The starting design is a 65-residue minibinder that lays two helices and their connecting loop against a mostly loop-built surface of its target, a peptidase inhibitor family I36 protein from Actinomadura.

Target sequence: MPPIRMTPAVLVLAAGTALVQAPSIASASTPSASPVSTSAASASGASSAAPVVLRSWTDCPQGRMCIWRLPNARGSRGSYAKVARDLSELGGGLNDHAMSFWNRTGKTWCMYTEARFKGDSRKYPREPLVGAKGNTGRFGYKVSSLRPAFLGRC

Starting binder sequence: MKKFKRKDRKKIEKLLKELAKDYGGNDADEALEIFKKIVLEAYGIYFDEYDYKYFRKLMKKFLKQ

Folding the sequences together gives this model.
Amino acid sequence: MPPIRMTPAVLVLAAGTALVQAPSIASASTPSASPVSTSAASASGASSAAPVVLRSWTDCPQGRMCIWRLPNARGSRGSYAKVARDLSELGGGLNDHAMSFWNRTGKTWCMYTEARFKGDSRKYPREPLVGAKGNTGRFGYKVSSLRPAFLGRC
Amino acid sequence: MKKFKRKDRKKIEKLLKELAKDYGGNDADEALEIFKKIVLEAYGIYFDEYDYKYFRKLMKKFLKQ
């Protein structure tokens, strides 16, 4: 039984000739005024929208292992002090979509590609070590469970 | 591999309690399987059926605390 469907789908992208998006210079990139809504959101909506986004990392409480649905601490967040045995049962759309993390615990953590701490695993060191905070890359699309390492082991 | 012995009991029980704190759930069998795997990997110690029954009861106790 293949554990992950769509493994070949990851490679199918190559056939998609990513070059198609090269001219996404999306000429609109120069409308100095209109897209400034985003900056206007930072200016006029400076109260809520922009500052909240800029502080997404700080939403992770000290002592917790946090994951987010999107890179750079964006989107739904999960916060764990104990094992998370099956992300598909916890809501928030984090199963197979744990794209950023911050390990604010005192322990190394293990992320697994299958529920119940099975499949391949990767270690994420505790702060303040290099690698305690960041993006999971392609691996994040496979993450289905996570737990603290025990005796430093996954 | 070597079989679990009484001289190891205090060390192994302390480790079991530590794992139970990190686990936090109520599935003692899953927690014990993680424990057995890691202890075998780290120390080369395995448990017989009687050791397993003892540690399963102990794991259930620790998970309720």

Every structure and binding verdict here comes from computation, not from experiment.

In the binder's first helix, L15 and L19 rest on target F150, while D22 pairs with target K107 and hydrogen-bonds to the backbone of target V83. Binder D27 in the loop and E30 in the second helix form salt bridges with target R85 and R116. The rest of that helix runs over target F117, R147, F150, L151 and R153. Throughout, mutations are in the binder, and residues numbered above 65 are the target's.

What happens with E30→H and I34→T together? E30 forms salt bridges with target R85 and R116 and touches F117, while I34 lies against F117 and R147.

Result: Predicted binding is much weaker, and the variant has no reliable placement on the target. Losing a negative charge beside two arginines and shrinking a hydrophobic contact could both contribute.

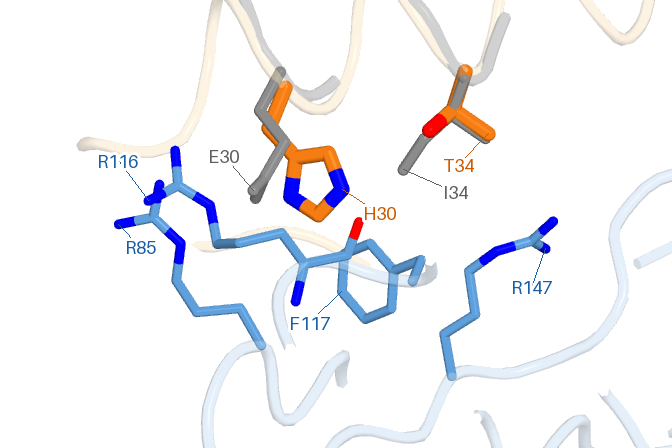
E30→H and I34→T on the earlier pose, with old side chains gray, new ones orange, and target R85, R116, F117 and R147 blue. Only one of the repeated predictions is pictured each time, with dashes for its possible hydrogen bonds; the discussion ignores those that don't recur across predictions.

How does I38→T fare? In the second helix, I38 sits against target F150, L151 and R153.

Result: Predicted affinity is higher, and this variant becomes the best design so far. T38 touches the same residues, so the contacts do not explain the gain. A smaller, partly polar side chain may suit a spot bordered by both hydrophobic groups and an arginine.

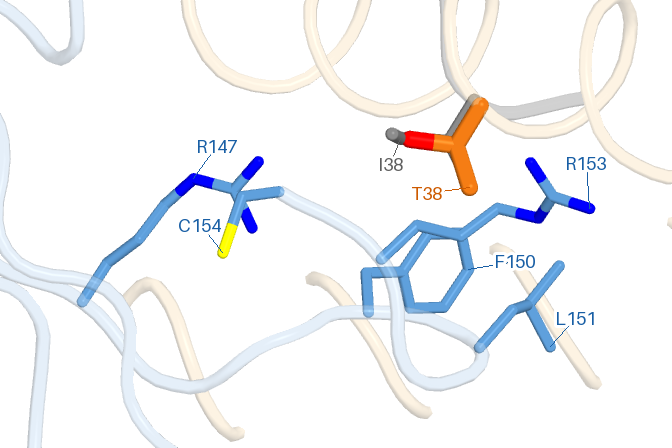
I38→T beside target F150, L151 and R153.

With T38 carried forward, what does Y23→I do? Y23, in the binder's loop, leans on target V83.

Result: Predicted binding is essentially unchanged, so Y23 stays. I23 still touches V83, and both it and binder G24 gain backbone hydrogen bonds to target R85. Binder K21 loses its bond to K82, and D27 its salt bridge with R85, so gains and losses may cancel.

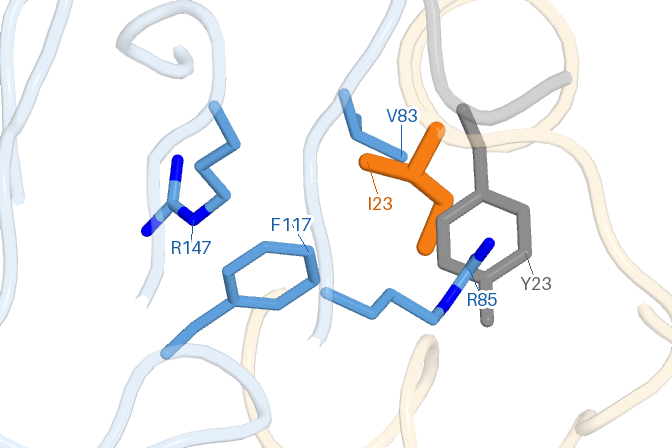
Y23→I near target V83, R85 and F117.

What follows from E30→D with Y43→K? E30 pairs with target R85 and R116 and touches F117, while Y43, further along the second helix, rests on L151.

Result: This pair gives much lower predicted affinity. The binder shifts, D30 keeps both salt bridges but leaves F117, and K43 finds no lasting partner. Binder D22 also stops pressing against K107 and P148. A lysine may be unwelcome near this positively charged surface, though the variant does not separate the two mutations.

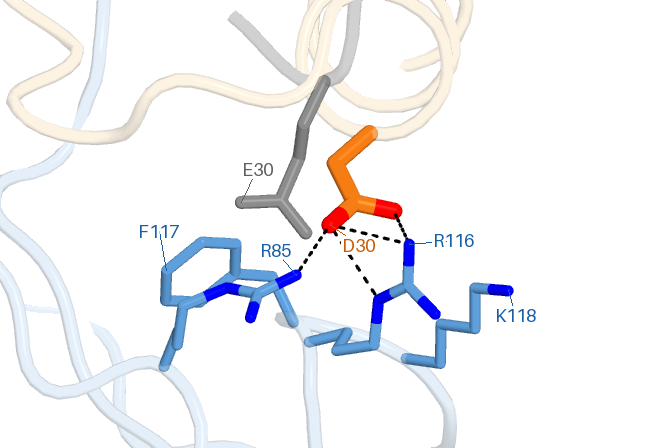
E30→D with target R85, R116 and F117.

How do L19→P and Y23→F change things? L19 in the first helix contacts target F150, and Y23 contacts V83.

Result: Binding is predicted to be far weaker. In a shifted pose, P19 still meets F150, and F23 touches both V83 and F117. Proline lacks the backbone NH that a helix uses for hydrogen bonding, making distortion plausible, but a cost from F23 cannot be excluded.

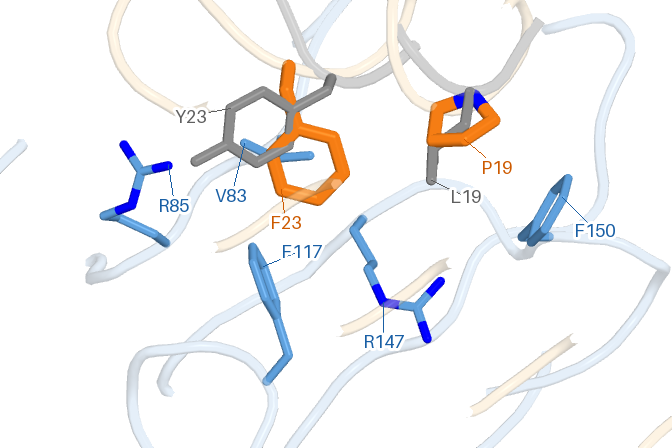
L19→P and Y23→F near target V83, F117 and F150, with the old binder overlaid on the new pose.

What about Y23→S combined with E41→D? Y23 lies on target V83, while E41 in the second helix only grazes R153.

Result: Predicted affinity is far lower, with no dependable bound arrangement. Serine probably leaves too little side chain to cover V83, although the shorter acid at position 41 may also matter.

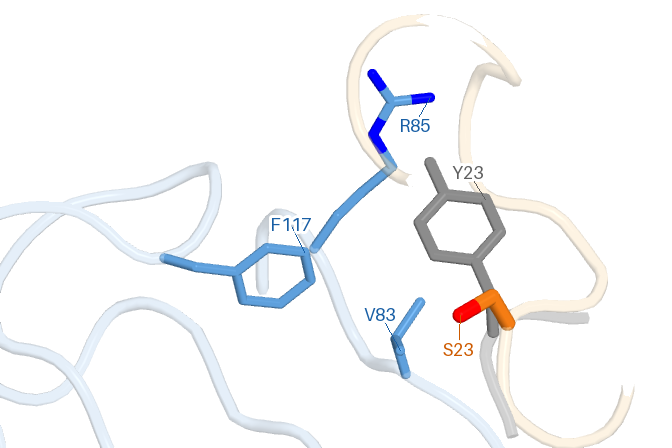
Y23→S on the earlier pose, beside target V83, R85 and F117.

What does L19→S do alone? The leucine sits against the ring of target F150.

Result: The variant shows much weaker predicted binding. S19 still reaches F150, and binder E41 gains a salt bridge with R153. A small polar side chain likely makes a poor substitute for leucine's hydrophobic surface, even when a contact remains.

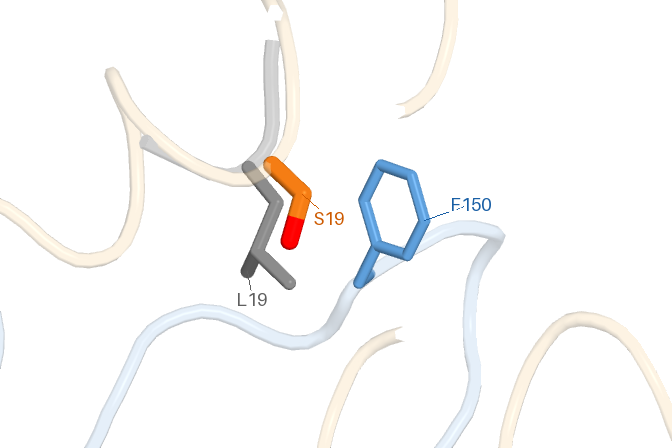
L19→S next to target F150.

How does the design respond to E30→Q and I34→F? E30 bridges to target R85 and R116, and I34 fits against F117 and R147.

Result: Predicted binding is far weaker, and no pose can be trusted. Glutamine keeps glutamate's length without its charge, and phenylalanine may crowd the space isoleucine fills. Either could be responsible.

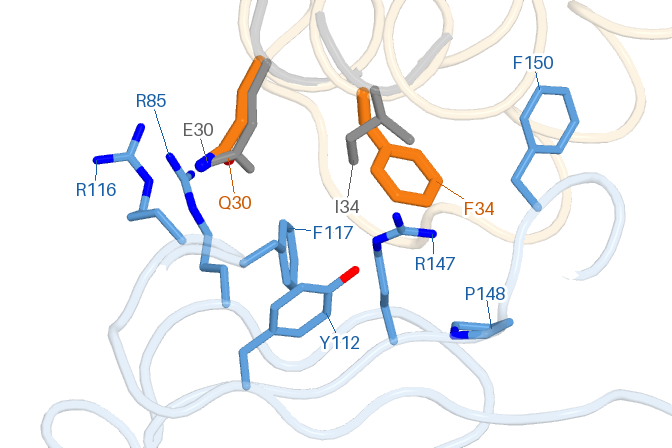
E30→Q and I34→F on the earlier pose, among target R85, R116, F117 and R147.

What comes of I34→Q with T38→N? I34 touches target F117 and R147, and T38, a helical turn later, touches F150, L151 and R153.

Result: Affinity is predicted to be much lower, and the binder's position is uncertain. Two polar amides probably match this partly hydrophobic patch poorly, since burying them costs hydrogen bonds to water.

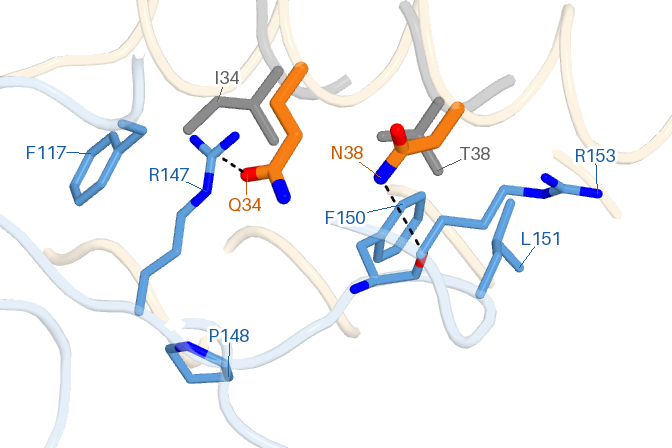
I34→Q and T38→N with target F117, R147, F150, L151 and R153.

What is the effect of K37→V plus T38→I? K37 in the second helix brushes target C154, and T38 lies against F150, L151 and R153.

Result: Predicted binding is much weaker, without a credible pose. Restoring I38 undoes the earlier gain and leaves K37→V as the only difference from the starting design. There, K37 hydrogen-bonds to the backbone of C154, which a valine side chain cannot do, so that mutation may add to the loss.

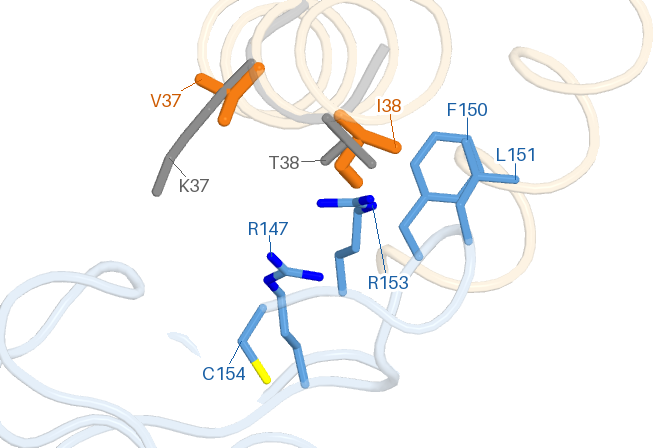
K37→V and T38→I on the earlier pose, near target F150, L151, R153 and C154.

How does Y23→A turn out? The loop tyrosine rests against target V83.

Result: This single mutation makes predicted affinity far lower and leaves no well-defined complex. Since isoleucine is tolerated here and alanine is not, the position seems to need hydrophobic bulk more than tyrosine specifically.

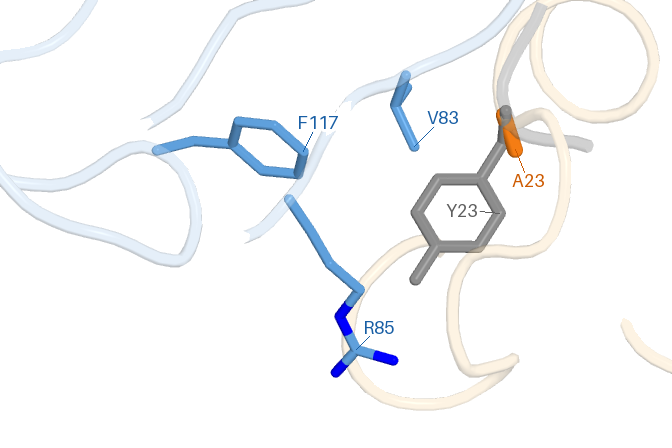
Y23→A on the earlier pose, with target V83, R85 and F117.

What do L19→K and A42→I do together? L19 meets target F150, and A42 in the second helix meets R153.

Result: Far weaker binding is predicted, and the binder cannot be placed reliably. A charged residue at position 19 may spoil the hydrophobic contact, as serine appears to, but the part played by I42 is unknown.

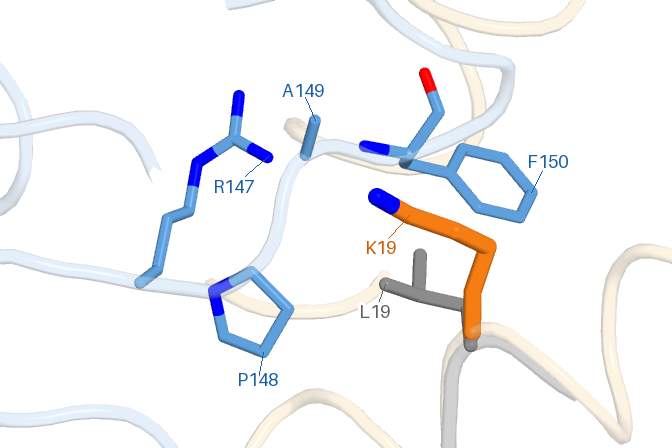
L19→K on the earlier pose, near target R147, P148 and F150.

What happens with E30→Y alone? The glutamate pairs with target R85 and R116 and lies against F117.

Result: Predicted affinity is much lower, and no convincing pose emerges. Every variant that removes this acid fares similarly, suggesting that the arginines need a negative partner, though tyrosine's bulk could also interfere.

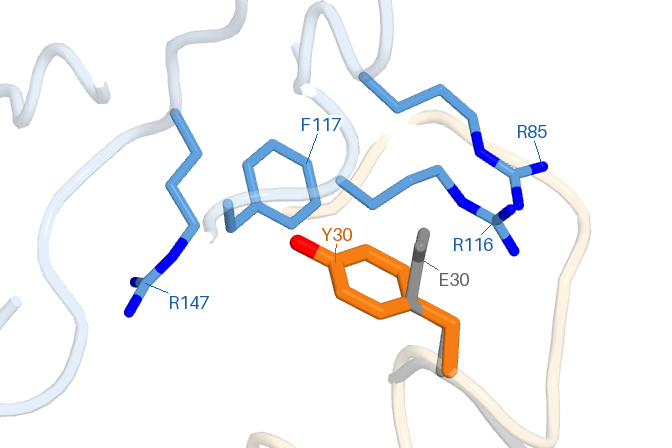
E30→Y on the earlier pose, beside target R85, R116 and F117.

How do K21→R and E41→F perform? K21 in the first helix makes a backbone hydrogen bond with target K82, and E41 has only marginal contact with R153.

Result: Predicted binding comes out much weaker. R21 keeps the hydrogen bond and F41 settles against R153, so the contacts offer no clear explanation. Removing a negative charge near R153 is one possibility.

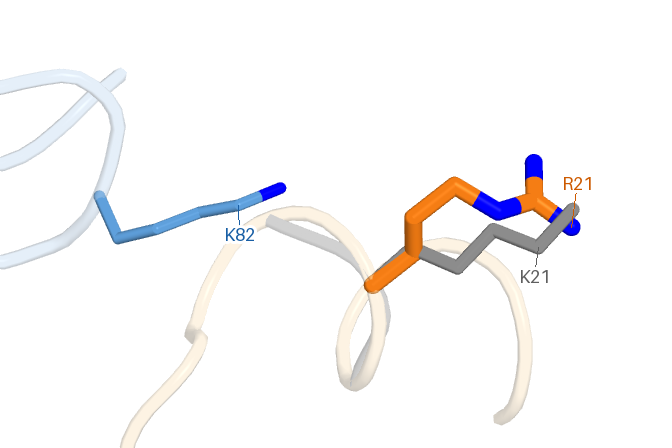
K21→R beside target K82, with the old binder overlaid on the new pose.

What does E30→D do alongside A42→V? E30 engages target R85, R116 and F117, and A42 touches R153.

Result: Predicted binding is stronger, and both mutations join T38 in the best design so far. D30 keeps both salt bridges, and V42 reaches L151 as well as R153. Elsewhere, binder L15 gains contact with L151, Y23 with F117 and I34 with F150, while Y43 leaves L151. The shorter acid and larger hydrophobic group may let the helices seat more snugly, but neither mutation is tested alone. The earlier loss with E30→D now looks more likely to involve Y43→K.

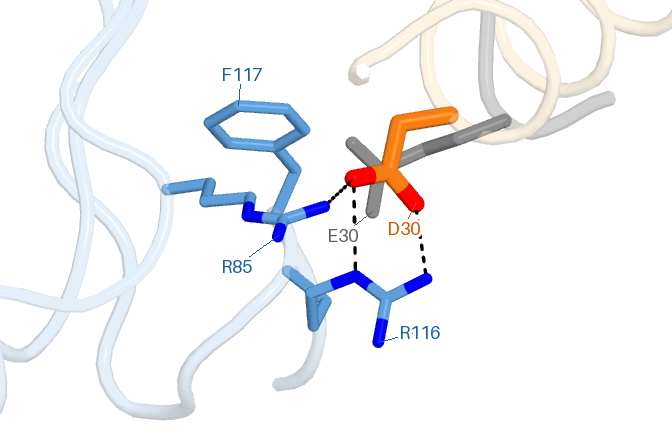
E30→D facing target R85, R116 and F117.

On this background, what does D22→Y change? D22 in the first helix forms a salt bridge with target K107, touches P148 and bonds backbone to backbone with V83.

Result: Predicted affinity holds about level, so D22 stays. Y22 keeps the backbone bond and lies against K107 and P148, perhaps making up for the lost salt bridge. Binder N26 gains a backbone hydrogen bond to R85, while K21 loses its bond to K82.

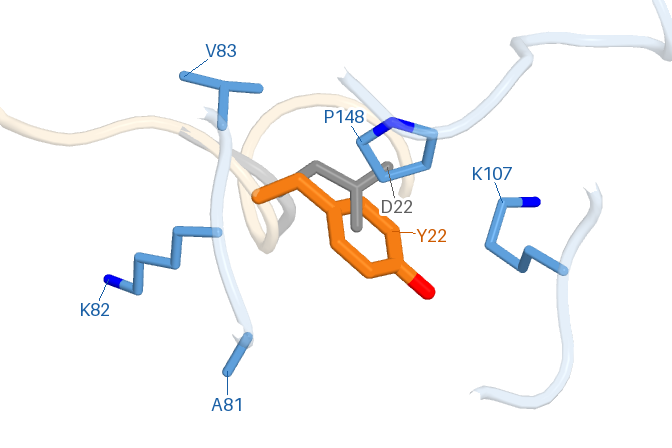
D22→Y among target K82, V83, K107 and P148.

How does N26→E fare? In the binder's loop, N26 only skims target R85.

Result: There is little change in predicted binding, and the mutation is not kept. E26 makes a backbone hydrogen bond to R85, and binder D30 gains contact with F117. The added charge forms no salt bridge, which may explain the lack of benefit.

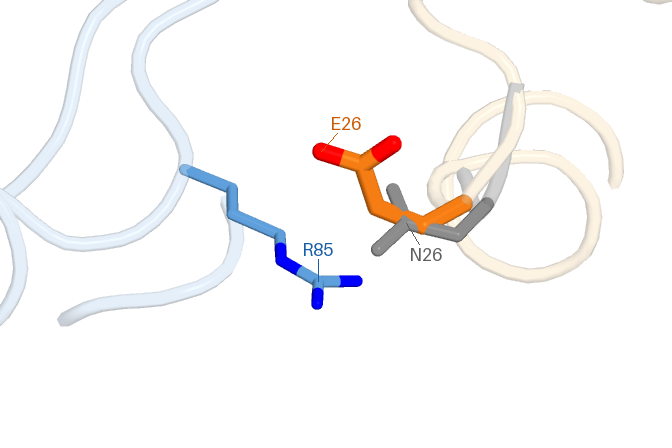
N26→E next to target R85.

The best design overall carries E30→D, I38→T and A42→V. Its predicted binding is much stronger than the starting design's, and its interface is modelled with confidence.

Final binder sequence: MKKFKRKDRKKIEKLLKELAKDYGGNDADDALEIFKKTVLEVYGIYFDEYDYKYFRKLMKKFLKQ

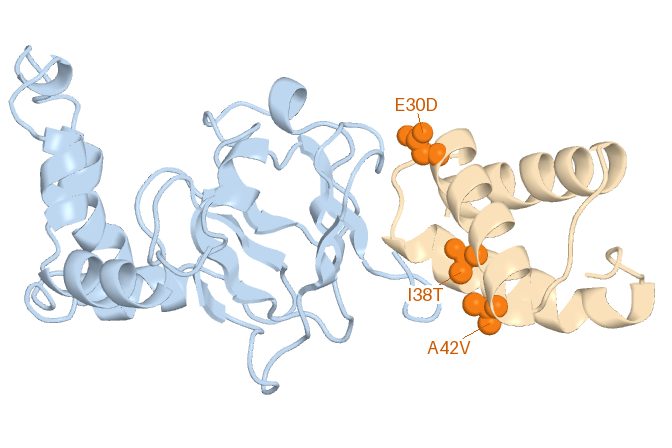
The final complex, with the target pale blue, the binder pale orange, and the side chains from E30→D, I38→T and A42→V as orange spheres.

The predictions favor a binder that covers this target's hydrophobic residues and offers acids to the positive charges around them. Binder L15, L19, I34 and F35 supply nonpolar surface for target F117, F150 and L151. Position 23 appears to need a bulky side chain, such as tyrosine or isoleucine, against target V83. Beside target L151 and R153, threonine is preferred to isoleucine at 38, and valine works at 42 in combination with D30.

Position 30 appears to need an acid for target R85 and R116, with binder D22, D27 and E41 adding salt bridges to K107, R85 and R153, respectively. There is some latitude at 22, where tyrosine preserves the backbone bond, and at 26. The predictions argue against a polar residue at 19, a small one at 23 and loss of the charge at 30. Less certainly, because they come only in paired mutations, they also disfavor proline at 19, polar or aromatic replacements at 34, valine at 37, asparagine at 38, phenylalanine at 41 and lysine at 43.